Client: The target is a bacterial mRNA interferase: MVISQGEVWWADIPPPAGSEAGFRRPVVVVQGDALNRSRIATVVCVPLTGNLKWADAPGNVLLGARSTKLSKDSVANVSQIVALDKSFLTERVAKLSPSKVELVLSGIDVVLGR

My starting design is a 94-residue minibinder: SEEERRERQLREIRRLFRLLAQIFAKRKKEIMEAAGGEESEETEEELDEEIKAFLKILKEAKKAAKKGEDAEETMEKVAKETGLEKLIEELKAQ

Predicted structure:
């Protein structure tokens, strides 16, 4: 399975210990393609949320439904950047334009203080 | 000093990077309104081209500042080349 930077995937995240259910959430792959092609077991992603009030948080990026091919507008919540097991990515939905990928990466830089 | 000037320029460029999401949320609305209020493949392409041009302006300015060159002059030059002079002027005034 090949995963590329800028792709939007549904991720099936298993429940934490003591939790009743896992959850399914869209993510944007932000990991660079050199690592994506490697044997590393994980991929660094930014989760998307349908709660648009988060669009105002520093570094966050509003992504339109046409860009993500999801049913609603979403916010890339860059402060929740996370490494996921590649097997959690179950359905590729879209690939963001290069300009939208750059916006998300710039948002990560805001979180990192760069 | 030259180092103080370079640091001021880089700080301003970082401030403009931080505003990107807000800028392009507003630009998306303006582009959609000009196109009759509906999101389309054409309006998304126009937005993408503006994002690309704006990123080029800021990246070239950052590169110039790191080299000790005039980042503001570079920003203005690239803004003219990409047609974003007014947008850059408005952002610098914020």
């Amino acid at each position: 399975m090949v995963i590329s930077q800028g792709e939007v995937w549904w991720a099936d995240i298993p429940p934490p210990a003591g939790s009743e259910a896992g959850f399914r959430r869209p993510v944007v792959v932000v990991q660079g393609d050199a690592l994506n092609r490697s044997r590393i077991a994980t991929v660094v992603c930014v989760p998307l949320t349908g709660n648009l009030k988060w669009a105002d948080a520093p570094g966050n990026v509003l992504l339109g439904a046409r860009s993500t091919k999801l049913s609603k507008d979403s916010v890339a919540n860059v402060s929740q950047i996370v490494a996921l097991d590649k097997s959690f990515l179950t359905e590729r939905v879209a690939k963001l334009s290069p300009s939208k990928v750059e916006l998300v990466l710039s948002g990560i830089d805001v979180v990192l203080g760069r | 000093s030259e180092e103080e000037r370079r640091e001021r320029q880089l700080r301003e460029i970082r401030r403009l990077f931080r505003l990107l999401a807000q800028i392009f949320a507003k630009r998306k609305k303006e582009i959609m309104e000009a196109a009759g209020g509906e999101e389309s493949e054409e309006t998304e392409e126009e937005l993408d081209e503006e994002i690309k041009a704006f990123l080029k302006i800021l990246k070239e300015a950052k590169k110039a500042a790191k080299k000790g060159e005039d980042a503001e002059e570079t920003m203005e030059k690239v803004a003219k080349e990409t047609g974003l002079e007014k947008l850059i002027e408005e952002l610098k005034a914020q």

How does it sit?

Consultant: Every structure and binding effect here is a model prediction, not an experimental finding. The binder's first helix rests R14, R18 and L20 against target R114, V110 and L103, respectively. On its second helix, E44 and D48 form salt bridges with target K100, I51 lies against target S99 and L103, and L55 and K59 meet target E102. Between the helices, binder E39 leans on target R66.

Client: The first round changes S to D at position 40. Is that variant going to bind the target worse?

Consultant: Yes, it is predicted to be worse. Binder S40 is a loop residue that only grazes target R66. Aspartate might seem a good partner for arginine, but the variant has no reliable pose, so the cause is unclear. The starting design remains the current lead.

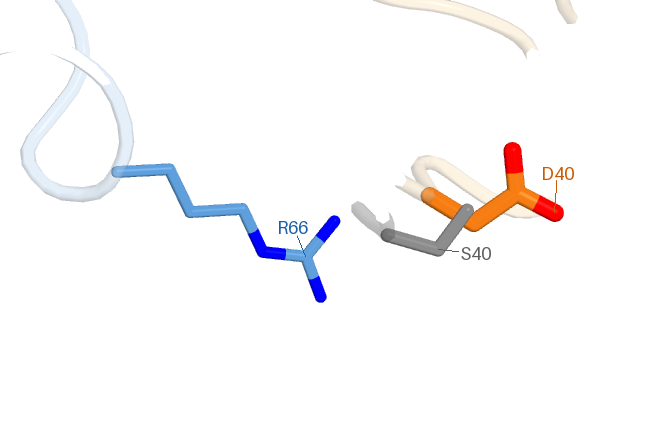
S to D at position 40 near target R66, with the old side chain gray, the new one orange and target residues blue. The close-ups each come from a single predicted structure, whose polar contacts are dashed; a bond that most other predictions lack is treated as absent in the text.

Client: Would you expect R to N at position 14, with E to W at position 41, to help this binder engage the target?

Consultant: No, I would expect them to hinder engagement. Binder R14 lies against target R114, while binder E41 skims target R66. Shorter asparagine may lose that reach, or tryptophan may fit poorly, but the variant's placement is too uncertain to tell.

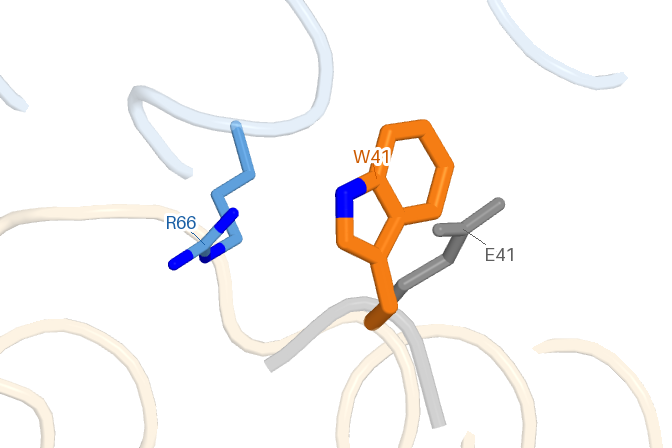
E to W at position 41 near target R66, with the variant laid onto the earlier design's pose.

Client: Does binding survive E to K at position 39 and K to E at position 59 intact?

Consultant: No, predicted binding weakens. Lysine could relieve the repulsion between binder E39 and target D73, but the other change replaces binder K59, the salt bridge partner of target E102, with another acid. That may be a poor trade, though there is no dependable pose to confirm it.

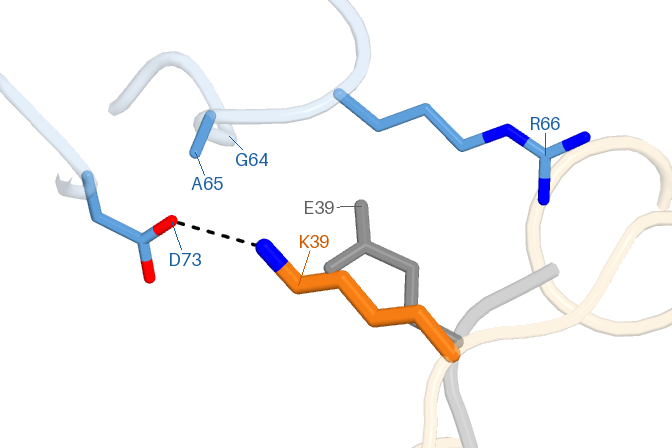
E to K at position 39, with target G64, A65, R66 and D73.

Client: A to L at position 21 plus E to Q at position 44: keep or toss, binding-wise?

Consultant: Toss; modelled binding worsens. Binder A21 only brushes target N60 and V61, whereas binder E44 rests on target R66, hydrogen-bonds to S67 and pairs with K100. Neutral glutamine cannot keep that salt bridge, a plausible cost. The variant's pose is unsettled, however, and neither change can be judged alone.

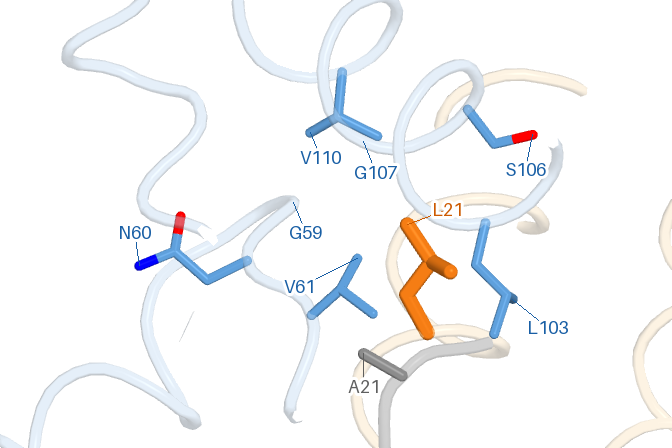
A to L at position 21, with target residues including N60, V61, L103 and V110.

Client: Do R to Y at position 14 and L to R at position 55 compromise recognition of the target?

Consultant: Yes, recognition is predicted to suffer. Both replace residues already in contact: binder R14 with target R114, and binder L55 with target E102. Arginine could in principle pair with that glutamate, but no trustworthy pose shows what either new side chain does.

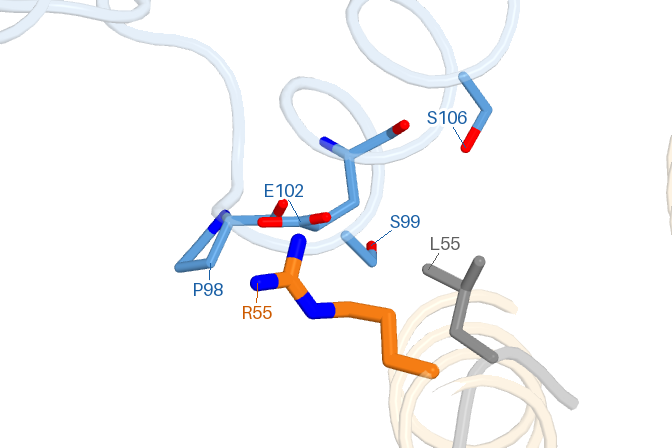
L to R at position 55 near target S99, E102 and S106, with the variant overlaid on the earlier design's pose.

Client: With R to A at position 18 and D to E at position 48, is the variant going to bind worse?

Consultant: Yes, worse by prediction, so the starting design is still the current lead. Alanine removes most of the side chain that meets target V110. Binder D48 hydrogen-bonds to target S97 and S99 and pairs with K100; glutamate keeps the charge but may be too long for that arrangement. Without a firm pose, either change could be responsible.

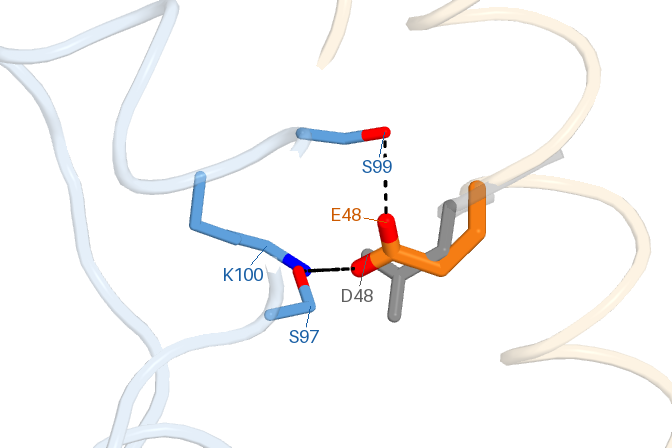
D to E at position 48, with target S97, S99 and K100.

Client: Would you expect I to F at position 13 and K to L at position 28 to help engagement?

Consultant: Yes, they are expected to help greatly, and this variant becomes the current lead. Both sit in the first helix and make little direct contact. Binder position 13 goes from no steady contact to grazing target R114, and position 28 trades a light touch on target G64 for one on L103.

Elsewhere, binder K29 and M32 settle against target L62 and binder F54 against target L103, while binder R18 leaves target V110. The pair may reseat the binder over those exposed leucines, but neither change can take the credit alone.

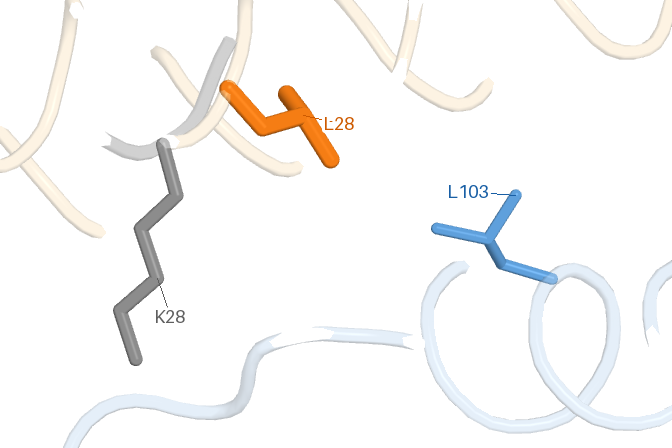
K to L at position 28 near target L103, with the old binder laid onto the new pose.

Client: On that background, does binding survive F to Y at position 17 intact?

Consultant: No, computed binding weakens. Binder F17, in the first helix, lies against target S106 and V110. Tyrosine keeps both contacts and adds hydrogen bonds to the side chain and backbone of target S106. Perhaps those bonds fail to repay the cost of taking its hydroxyl out of water.

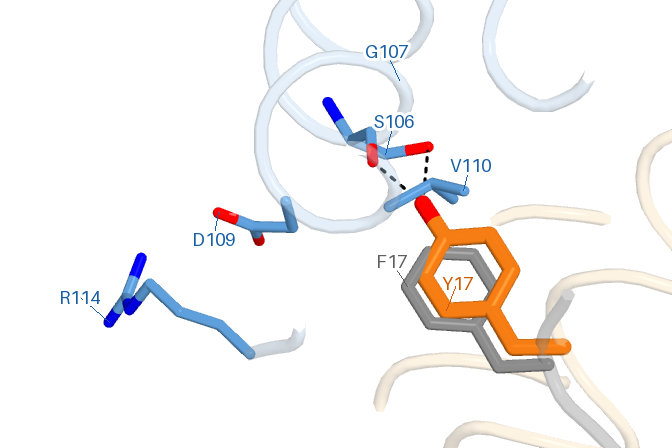
F to Y at position 17, with target S106, G107, D109, V110 and R114.

Client: F to L at position 24: keep or toss?

Consultant: Toss; predicted binding worsens. Either side chain reaches from the first helix to target L103, so the contacts alone don't explain it. The broader aromatic ring may cover that leucine more fully.

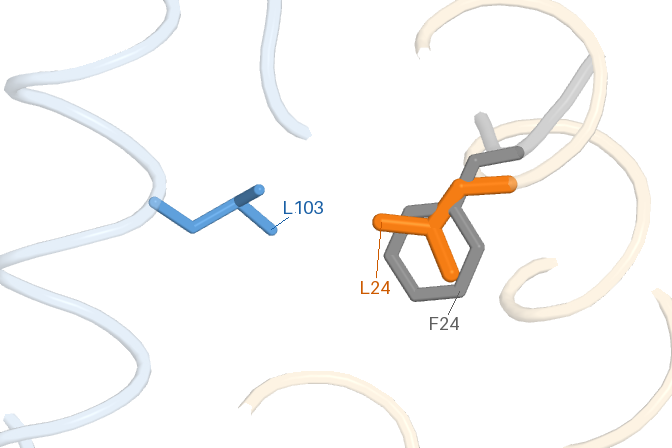
F to L at position 24, beside target L103.

Client: Does Q to R at position 22 compromise recognition?

Consultant: Yes, modelled recognition is compromised. Binder Q22, on the first helix, lightly touches target D56 and P58. Arginine still only skims D56, forming no salt bridge, and binder R18 loses a contact with target P58. The added charge seems to buy nothing, though these small shifts don't clearly account for the decline.

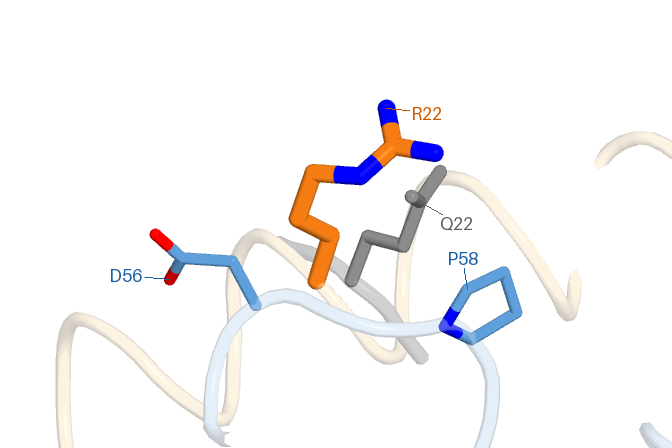
Q to R at position 22, with target D56 and P58.

Client: Is the variant with A to F at position 21 going to bind worse?

Consultant: No, it is predicted to bind better. Binder A21 scarcely reaches target V110, whereas phenylalanine nestles against target G59, L103, S106, G107 and V110. Glycines have no side chain, so they probably leave a hollow that the ring fills. Binder F17 also gains target D109, while binder R18 and E39 come away from target P58 and R66. F21 joins F13 and L28 in the current lead.

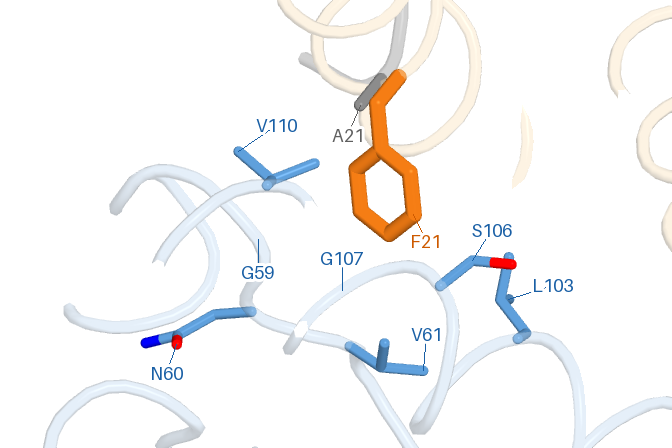
A to F at position 21, with target residues including G59, L103, S106, G107 and V110.

Client: Would you expect K to T at position 52 to help engagement?

Consultant: No, predicted engagement seems unaffected. Both side chains merely brush target S99 from the second helix, suggesting a peripheral position. Binder E39 regains target R66 and binder L55 picks up target L103, with no evident benefit. The current lead keeps K52.

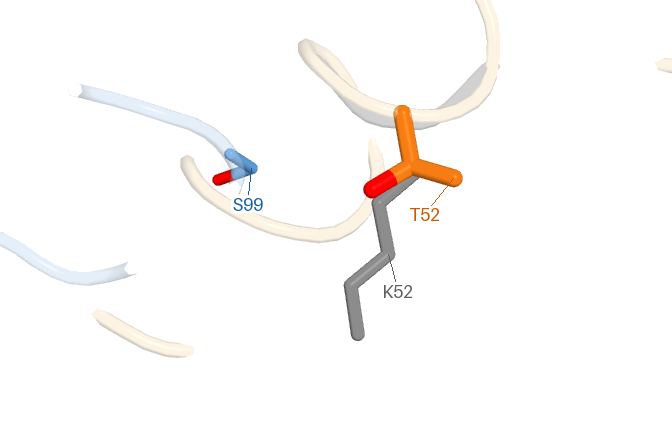
K to T at position 52, beside target S99.

Client: Does binding survive L to F at position 47 and D to P at position 48 intact?

Consultant: No, it is predicted to weaken sharply. Binder position 47 loses its faint touch on target K100. Proline at 48 only grazes target S99, giving up the aspartate's hydrogen bonds and salt bridge, and binder E44 loses its bonds to target S67 and K100 too. Proline may also distort the second helix, although this round doesn't separate the changes.

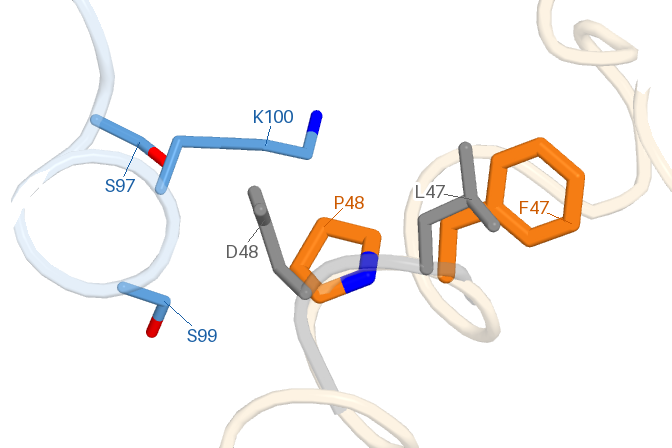
D to P at position 48 and L to F at position 47, with target S97, S99 and K100.

Client: I to V at position 51 with L to S at position 55: keep or toss?

Consultant: Toss; computed binding worsens. Binder I51 lies against target S99, K100 and L103, and valine no longer reaches K100. Serine at 55 retains only a trace of leucine's contact with target E102. Both side chains shrink, which probably loosens the second helix's fit.

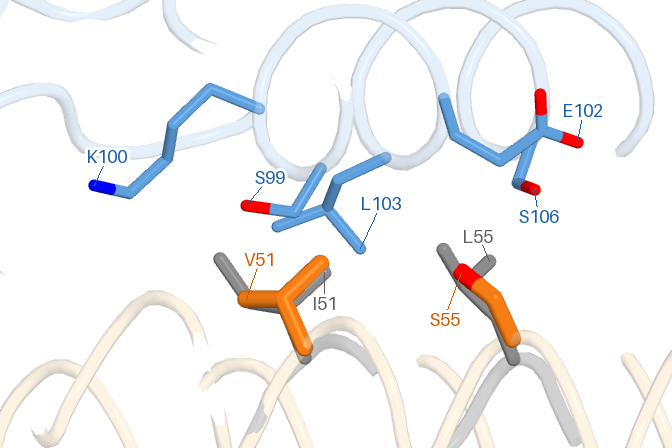
I to V at position 51 and L to S at position 55, with target S99, K100, E102, L103 and S106.

Client: Does D to T at position 48 compromise recognition?

Consultant: Yes, severely, according to the prediction. Threonine only skims target S99 and K100, replacing neither the hydrogen bonds to target S97 and S99 nor the salt bridge. Binder E44 also slips off target R66, and a new hydrogen bond from binder E39 to that arginine's backbone doesn't compensate. As a lone change, this points directly to the aspartate's importance.

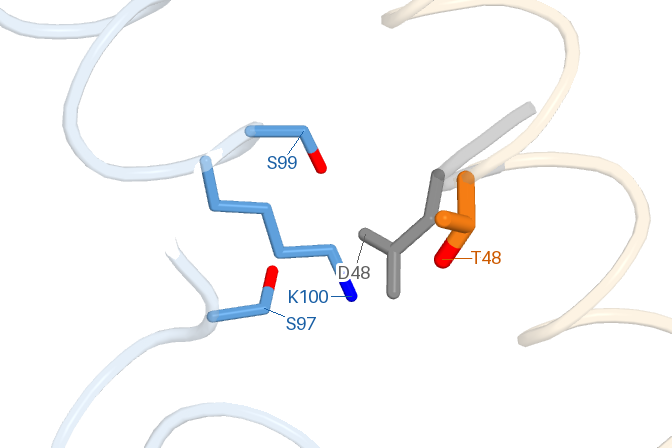
D to T at position 48, with target S97, S99 and K100.

Client: With F to W at position 17 and E to Y at position 41, is the variant going to bind worse?

Consultant: Yes, it is expected to. Binder F17 sits against target S106, D109 and V110, but tryptophan manages only a light touch on V110, perhaps because it is too bulky to sit the same way. Tyrosine at 41 loses a marginal contact with target R66 and may contribute too. The current lead stands.

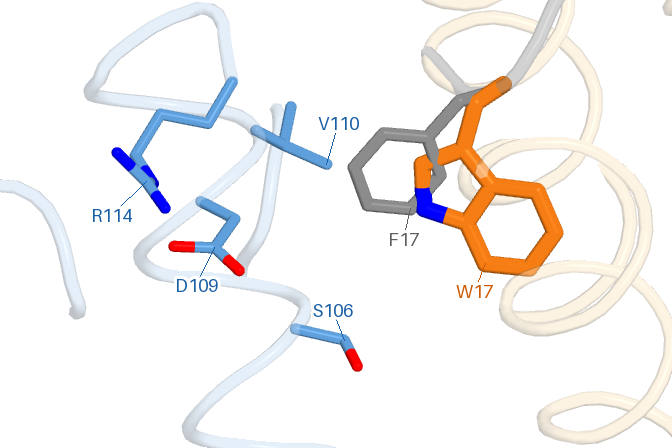
F to W at position 17, with target S106, D109, V110 and R114.

Client: Which design ranks best overall?

Consultant: The one carrying I to F at position 13, A to F at position 21 and K to L at position 28. It is predicted to bind far better than the start, with a confidently modelled interface.

Its sequence is: SEEERRERQLREFRRLFRLLFQIFAKRLKEIMEAAGGEESEETEEELDEEIKAFLKILKEAKKAAKKGEDAEETMEKVAKETGLEKLIEELKAQ

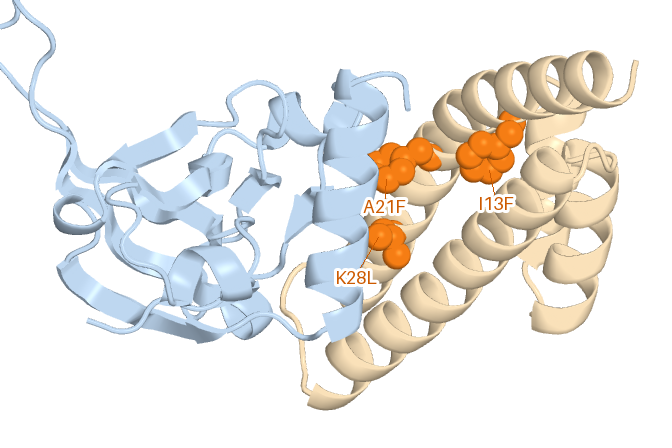
The whole final complex, with the target pale blue, the binder pale orange and side chains that differ from the start as orange spheres.

Client: So what does this target want from a binder?

Consultant: The predictions favor hydrophobic cover over target L103 through V110, beside a polar anchor at target S97, S99 and K100. The cover comes from binder phenylalanines 17, 21, 24 and 54, with I51 alongside and L55 on target E102. Binder F13 and L28 are favored as a pair, with which binder K29 and M32 reach target L62. The anchor calls for aspartate at binder position 48, supported by glutamate at 44.

Above all, the predictions argue against replacing that aspartate. They also disfavor tyrosine at binder position 17, arginine at 22, leucine at 24, and shrinking 51 and 55 together. Tryptophan at 17 and replacements for binder R14 are suspect, though seen only alongside other changes. An extra hydrogen bond or a nearby opposite charge is not enough by itself to improve predicted binding.